# Nanobody replacements against an ATP synthase delta/epsilon domain

The target is the ATP synthase F1 complex delta/epsilon subunit N-terminal domain-containing protein from Candidatus Babeliales.

Target sequence: MKLSVISPQSIQQYAIVWVEINTPVGNLVIQENHAPMIVEIEPNSEILLMQENGKQMSILVVQGFIHVTHQEIKLLITKEA

Starting nanobody, numbered sequentially along the chain: QVQLQESGGGLVQAGGSLRLSCAASGTISSFGATGWYRQAPGKERELVAGIFRSGDPLYADSVKGRFTISRDNAKNTVYLQMNSLKPEDTAVYYCAVRLGRGSLRVGRMDYWGQGTQVTVSS

Predicted complex (target, then binder):
Amino acid sequence: MKLSVISPQSIQQYAIVWVEINTPVGNLVIQENHAPMIVEIEPNSEILLMQENGKQMSILVVQGFIHVTHQEIKLLITKEA
Amino acid sequence: QVQLQESGGGLVQAGGSLRLSCAASGTISSFGATGWYRQAPGKERELVAGIFRSGDPLYADSVKGRFTISRDNAKNTVYLQMNSLKPEDTAVYYCAVRLGRGSLRVGRMDYWGQGTQVTVSS
């Protein structure tokens, strides 16, 4: 599935298997066919993702939101580390 | 059960430097995040700097360029190098760890140290 990472500095796209986020109410793993949602990312936290090529990576988020649709996932970083 | 012990606090003149240490009883490289926080009288406890398991650091805007967080896995210790200290940096400094996935939010931290006083005189 496609993850678009949108920040003040750049727009990056990844082909991913899953993304794991912290939210103010708990930890969440988003995989293919996850129900649509919009949620705030826990401030000052780390996002972990698994790419389809088998590489894991992390993204630091000071402030941001994630928007899950049936077609794609958008990570909006409003404040970068 | 993780135990944390801060050290290195004290009295210093403005413009000076201090190095804080946080020694942990567990393996610090396995924690999701380790952070330094401070609380001045009458204020809420606030994040100063943190280091995630990945090794990536994060700093509060008020300390960027002046403070540096680092980790020594062999000594199970996290350091906060504080340079160009200002009177407004005066606070009790706390070390804290989160065992699970990385977050530095105060309410998400699992274990806290006792705190070390830092006082910056003008």
């Amino acid at each position: 599935m496609k993850l678009s990472v949108i920040s003040p500095q750049s727009i990056q796209q990844y082909a991913i298997v899953w993304v794991e986020i912290n939210t103010p109410v708990g930890n969440l793993v988003i995989q293919e066919n996850h129900a649509p949602m919009i949620v705030e990312i826990e401030p000052n936290s780390e996002i972990l993702l698994m790419q389809e090529n088998g590489k894991q990576m992390s993204i630091l988020v000071v402030q941001g939101f994630i928007h899950v649709t049936h077609q794609e996932i958008k990570l909006l970083i409003t404040k970068e580390a | 059960q993780v135990q944390l012990q801060e050290s290195g606090g004290g009295l210093v003149q403005a413009g000076g430097s201090l190095r804080l240490s946080c020694a942990a009883s567990g393996t610090i490289s396995s924690f999701g995040a380790t952070g330094w926080y401070r609380q001045a009288p009458g204020k809420e406890r606030e994040l100063v700097a943190g280091i995630f398991r990945s090794g990536d650091p994060l700093y509060a805007d008020s300390v960027k360029g002046r403070f540096t967080i680092s980790r020594d896995n062999a000594k199970n210790t996290v350091y906060l190098q504080m340079n160009s200290l200002k009177p407004e940096d005066t606070a009790v400094y706390y070390c804290a760890v989160r065992l699970g996935r990385g977050s530095l939010r105060v309410g998400r931290m699992d274990y806290w140290g006792q705190g070390t006083q830092v006082t910056v005189s003008s």

All structures and outcomes here are computed predictions, with no binding measured.

## R101H/G102K

Q: In the binder's CDR3, R101 forms a salt bridge with target E20, and G102 makes backbone hydrogen bonds to target N22 and E46. Does R101H/G102K improve predicted binding?

A: No, it is predicted to bind worse, with no reliable pose. Histidine may not reach E20, and lysine may crowd a close backbone contact. The starting sequence remains the working design.

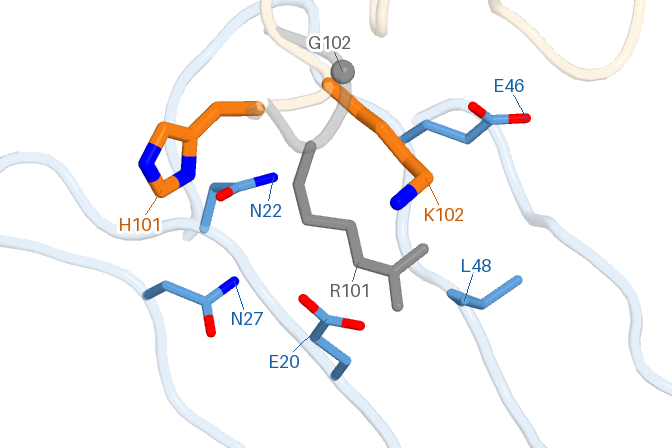
R101H/G102K near target E20, N22 and E46, with old side chains gray, new ones orange and target residues blue. In every panel, a dashed line is a polar contact in that particular model; the text goes by what most predictions agree on, which may be fewer bonds.

## R101P

Q: Say we engineer R101P alone, replacing the partner of target E20. Gain, loss, or no real change in predicted binding?

A: Loss, and the binder's placement becomes uncertain. Proline cannot form the salt bridge and may constrain the loop.

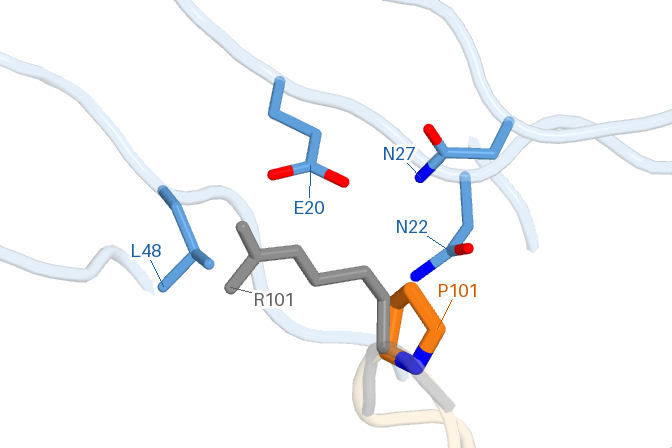
R101P near target E20, N22 and N27.

## L58G/R105H

Q: Binder L58 in CDR2 rests against target N44 and A81, and R105 in CDR3 against target E42. Does L58G/R105H do anything to predicted binding?

A: Yes, it weakens it, leaving no dependable pose. Lost hydrophobic bulk or lost positive charge beside E42 could be responsible.

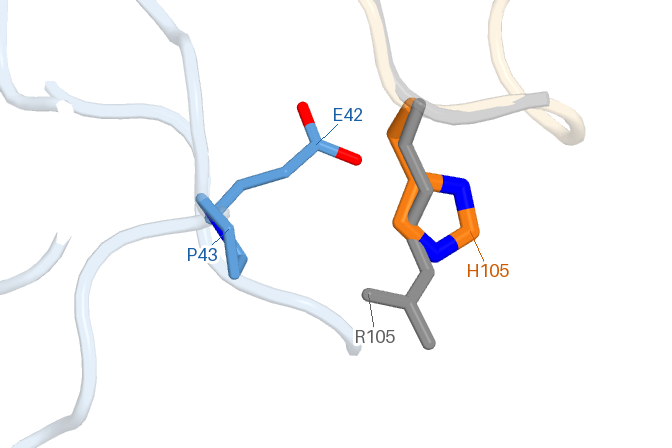
R105H near target E42 and P43.

## F52Y

Q: Binder F52 in CDR2 lies against target S45, E46 and L60. Is F52Y harmful or helpful to the modelled complex?

A: Harmful. The binder finds no convincing position, perhaps because the site cannot accommodate an added hydroxyl.

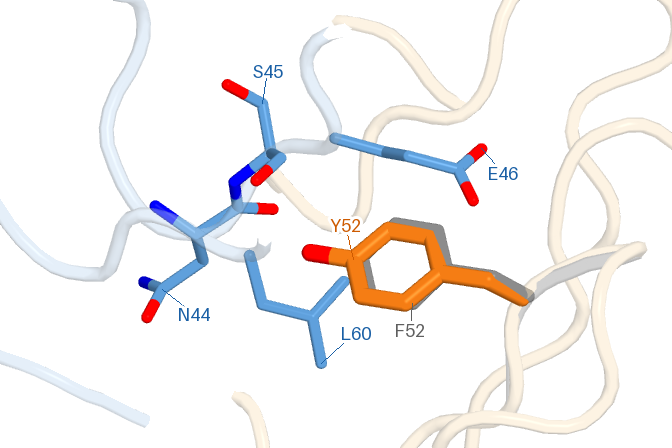
F52Y overlaid on the earlier pose, near target S45, E46 and L60.

## D56N/R98K

Q: Binder D56 in CDR2 touches target L60 and sits near the like-charged target E46, while R98 in CDR3 grazes target N22. Is D56N/R98K bad news for predicted binding?

A: Yes, it's bad news, and the pose is uncertain. Removing a repulsion looks sensible, so the original contacts do not explain this.

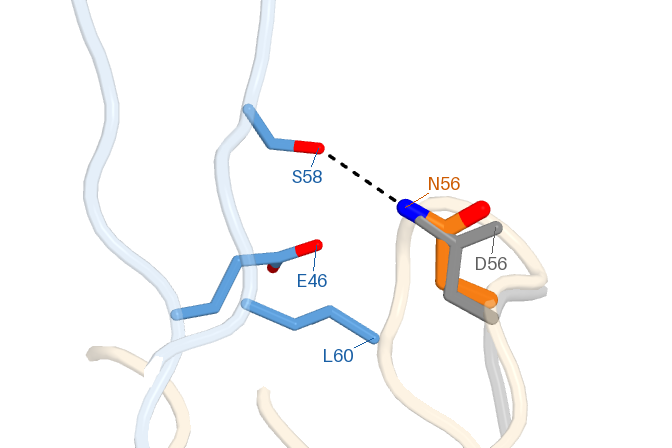
D56N near target E46, S58 and L60.

## L58E/R105Q

Q: Binder L58 meets target N44 and A81, and R105 meets target E42. Does L58E/R105Q improve predicted binding?

A: No, it is predicted to bind worse, without a trustworthy pose. Adding an acid and removing a base probably suits this acidic surface poorly.

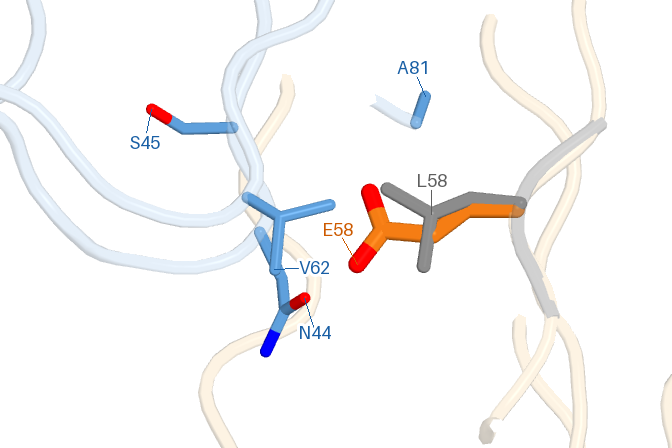
L58E overlaid on the earlier pose, near target N44, V62 and A81.

## L104H

Q: Binder L104 in CDR3 hydrogen-bonds to target N44, backbone to backbone. With L104H, is the prediction a gain, a loss, or no real change?

A: Loss, with no settled pose. Histidine could make the same backbone bond, so that contact offers no explanation.

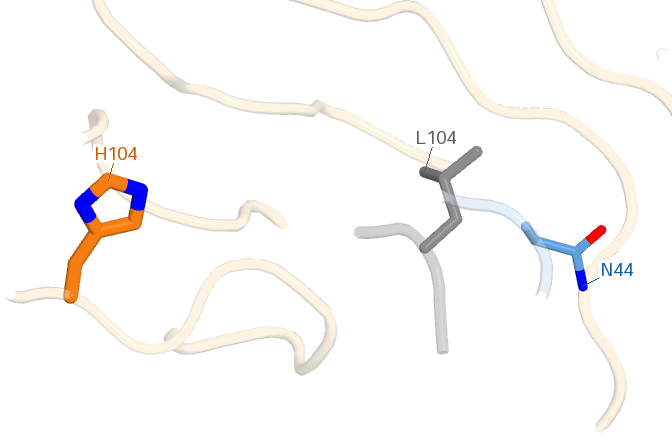
L104H overlaid on the earlier pose, near target N44.

## F52L

Q: Does F52L, replacing the ring against target S45, E46 and L60, do anything to predicted binding?

A: Yes, it weakens it, and the placement is unreliable. Leucine is hydrophobic too, which suggests that the ring's size and flatness matter.

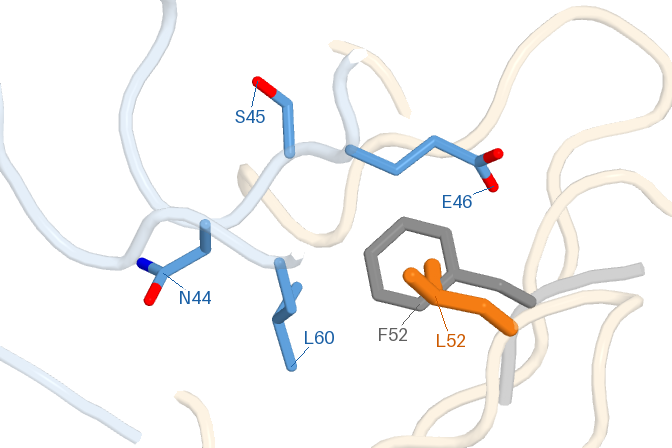
F52L near target S45, E46 and L60.

## F52Y/R108H

Q: Binder F52 covers target S45, E46 and L60. R108 in CDR3 hydrogen-bonds to the backbone of target T23 and P24 and pairs with target E42. Is F52Y/R108H harmful or helpful to the modelled complex?

A: Harmful, with no credible pose. F52Y is already unfavorable alone, so this says little about R108H.

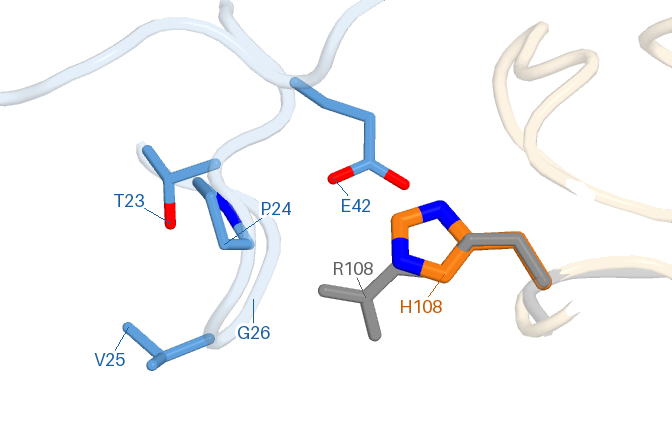
R108H overlaid on the earlier pose, near target T23, P24 and E42.

## F52G

Q: May I ask whether F52G, removing the side chain that meets target S45, E46 and L60, is bad news for predicted binding?

A: Yes, it's bad news. No clear pose emerges, plausibly because glycine leaves that patch uncovered.

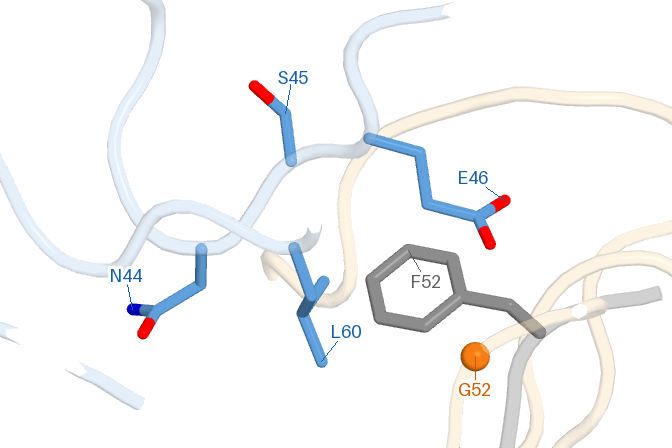
F52G near target S45, E46 and L60.

## G32R/D56N

Q: Binder G32 in CDR1 has no lasting target contact, and D56 sits by target E46 and L60. Does G32R/D56N improve predicted binding?

A: Yes, predicted binding rises greatly, and this becomes the working design. R32 forms a salt bridge with target E20, while N56 hydrogen-bonds to target S58 and still touches L60. Binder R101 shifts from E20 to target N27, R98 pairs with target E42, and R108 loses its bond to target T23. A more positive binder probably suits these glutamates, though neither replacement is tested alone.

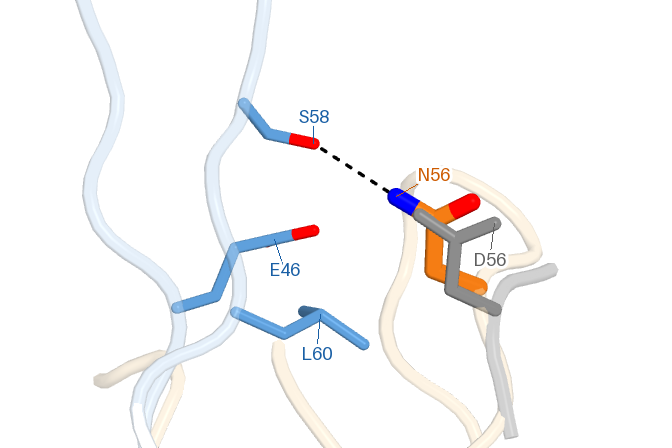
D56N near target E46, S58 and L60.

## F52S/R101L

Q: Binder F52 lies on target S45, E46 and L60, and R101 now rests on target N22 and N27. Say we engineer F52S/R101L. Gain, loss, or no real change in predicted binding?

A: A large loss, with no reliable pose. This fits the other F52 replacements, although R101L may contribute.

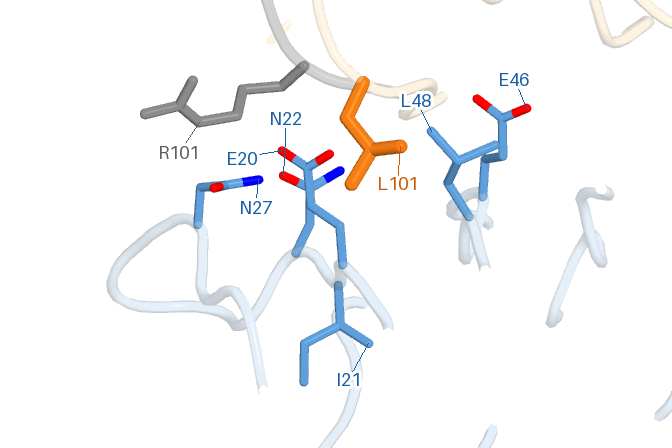
R101L near target E20, N22 and N27.

## R32G/R101P

Q: Binder R32 pairs with target E20, and R101 touches target N22 and N27. Does R32G/R101P do anything to predicted binding?

A: Yes, it weakens it greatly. G32 loses hold of the target, while P101 still touches N27. Binder R108 takes over target E42 from R98 and regains target T23. Neither 32 nor 101 can now pair with E20, a likely cost, though proline is also unfavorable alone.

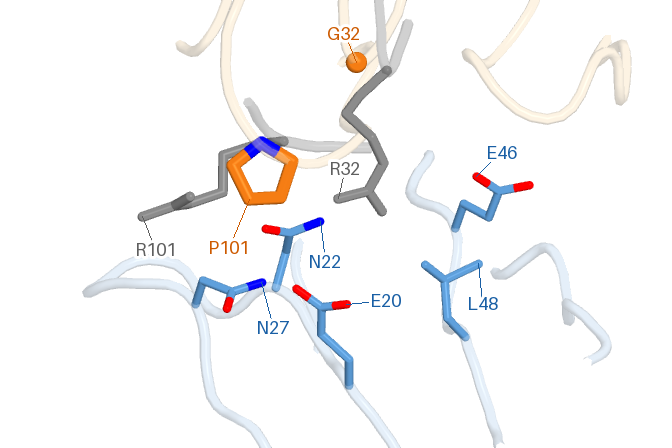
R32G/R101P near target E20, N22 and N27.

## R101S/R108I

Q: Binder R101 lies against target N22 and N27, while R108 now only brushes target P24. Is R101S/R108I harmful or helpful to the modelled complex?

A: Neither; it is roughly neutral and is not kept. S101 hydrogen-bonds to N22, I108 makes no lasting contact, and binder R98 lets go of target E42. With R32 serving target E20, arginine at 101 seems less necessary.

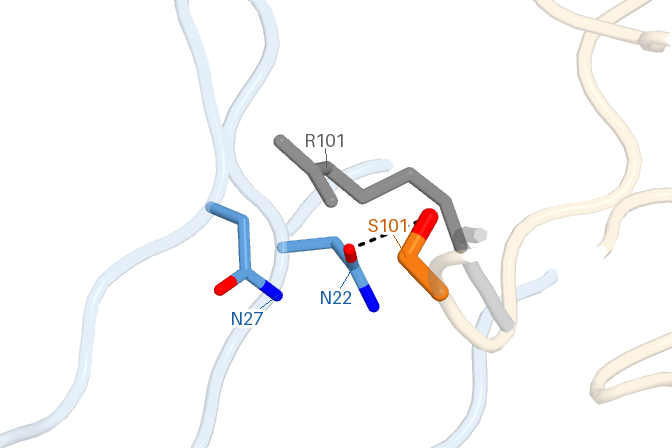
R101S near target N22 and N27.

## R98S

Q: Binder R98 forms a salt bridge with target E42. Is R98S bad news for predicted binding?

A: No, it's good news, and R98S joins the working design. Serine makes no steady contact, but binder R108 now lies against E42 and pairs with it, while R101 loosens from target N27. The two arginines may have been competing, with R108 the better-placed partner.

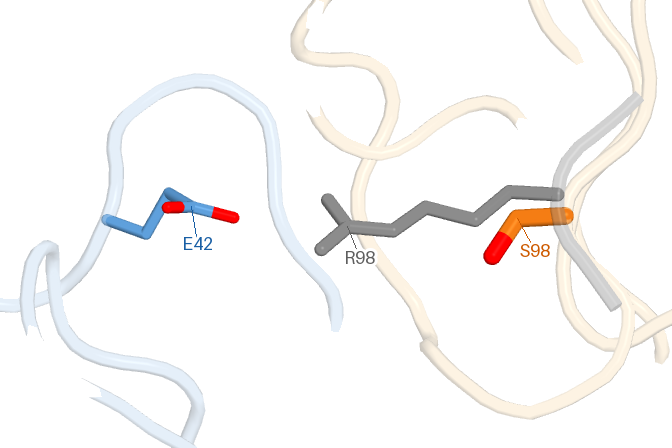
R98S near target E42.

## R101Y/G102E

Q: Binder R101 skims target N22, G26 and N27, and G102 shares a backbone hydrogen bond with target E46. Does R101Y/G102E improve predicted binding?

A: No, it is predicted to bind worse. Y101 sits more fully against those residues, and E102 bonds through its backbone to N22 and E46 and touches target L48. Binder N56 gains a bond to E46, while L58 leaves target A81. However, E102 brings negative charge near target E20, which may outweigh the added contact.

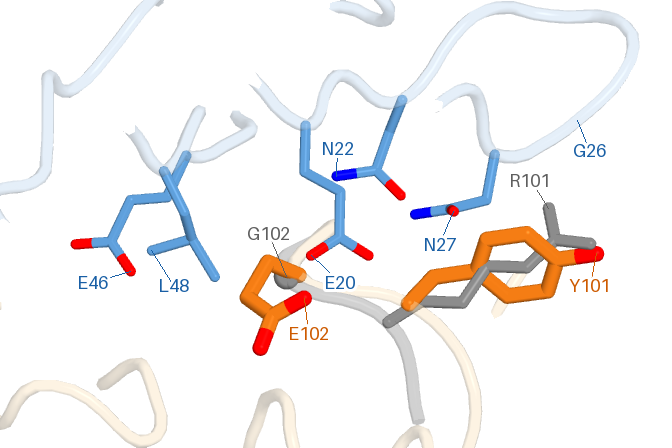
R101Y/G102E near target E20, N22, N27 and E46.

## P57I/G107A

Q: Binder P57 in CDR2 grazes target L60, and G107 in CDR3 has no steady contact. With P57I/G107A, is the prediction a gain, a loss, or no real change?

A: No real change, so the working design stands. Both positions stay peripheral, which probably explains the tolerance. Binder N56 gains a hydrogen bond to target E46, and L58 loses target A81.

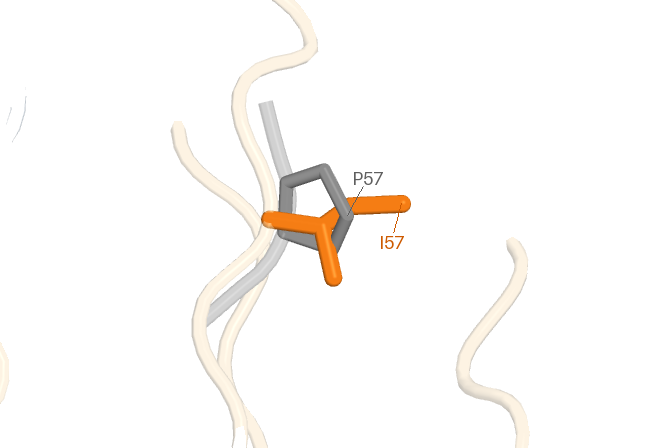
P57I, with no target residue close enough to draw.

## S54T/L58I

Q: In CDR2, binder S54 hydrogen-bonds to target E46, and L58 touches target N44 and A81. Does S54T/L58I do anything to predicted binding?

A: Yes, it strengthens it, and both enter the working design. T54 keeps the hydrogen bond, I58 nestles against target N44, L60 and V62, and binder R32 adds a salt bridge with E46. Isoleucine may fit the hydrophobic patch better, but the credit cannot be divided.

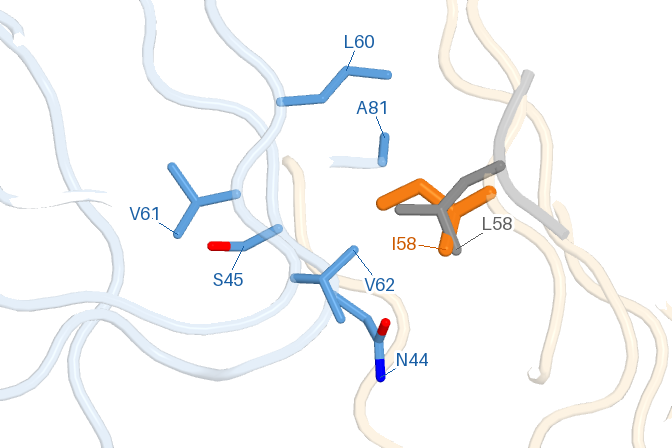
L58I near target N44, L60, V62 and A81.

## N56F/S103I

Q: Binder N56 touches target L60, and S103 in CDR3 hydrogen-bonds to target E42. Is N56F/S103I harmful or helpful to the modelled complex?

A: Very harmful. F56 still touches L60, but I103 meets target N22 and cannot donate the side-chain bond to E42. Binder G102, L104 and R108 lose their bonds to the target's N22, N44 and T23, respectively. Bulk at 103 may displace CDR3, though N56F could share the blame.

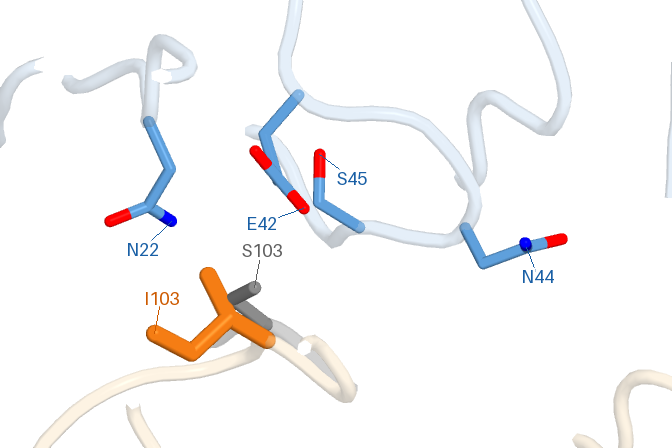
S103I near target N22, E42 and N44.

## What the target wants

The best design carries G32R/S54T/D56N/L58I/R98S. It is predicted to bind far better than the start, with moderate confidence in its interface.

Final sequence: QVQLQESGGGLVQAGGSLRLSCAASGTISSFRATGWYRQAPGKERELVAGIFRTGNPIYADSVKGRFTISRDNAKNTVYLQMNSLKPEDTAVYYCAVSLGRGSLRVGRMDYWGQGTQVTVSS

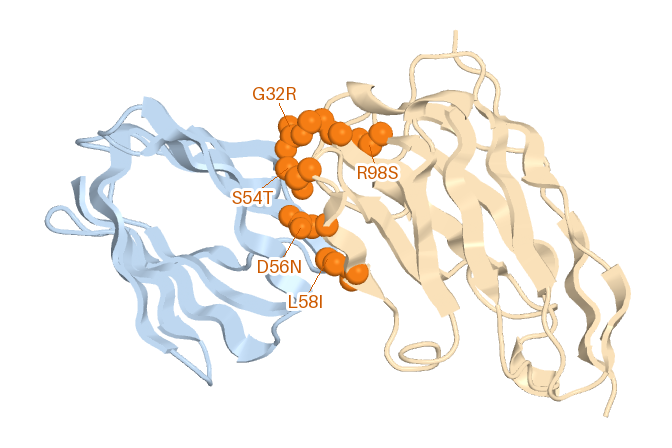
The final complex, with the target pale blue, the binder pale orange and changed side chains as orange spheres.

The predictions favor well-placed positive charge facing the target's glutamates: binder R32 against E20 and E46, and R105 and R108 against E42. More arginine is not always better, since serine is preferred at binder position 98, and one variant tolerates losing both R101 and R108.

In CDR2, they favor phenylalanine at 52 over target S45, E46 and L60, and a branched hydrophobic residue at 58 against target L60 and V62. A small hydroxyl side chain at 54 bonds to target E46, with neutral asparagine nearby at 56. In the framework, binder L47 touches target N44 and D61 pairs with target K79, though neither is varied.

In CDR3, they favor keeping G102, S103 and L104, which hydrogen-bond to target N22, E42, N44 and E46. The changes to avoid are replacing F52, putting proline at 101 or histidine at 104 and, on the evidence of paired replacements only, adding acids at 58 or 102 or bulk at 102 or 103.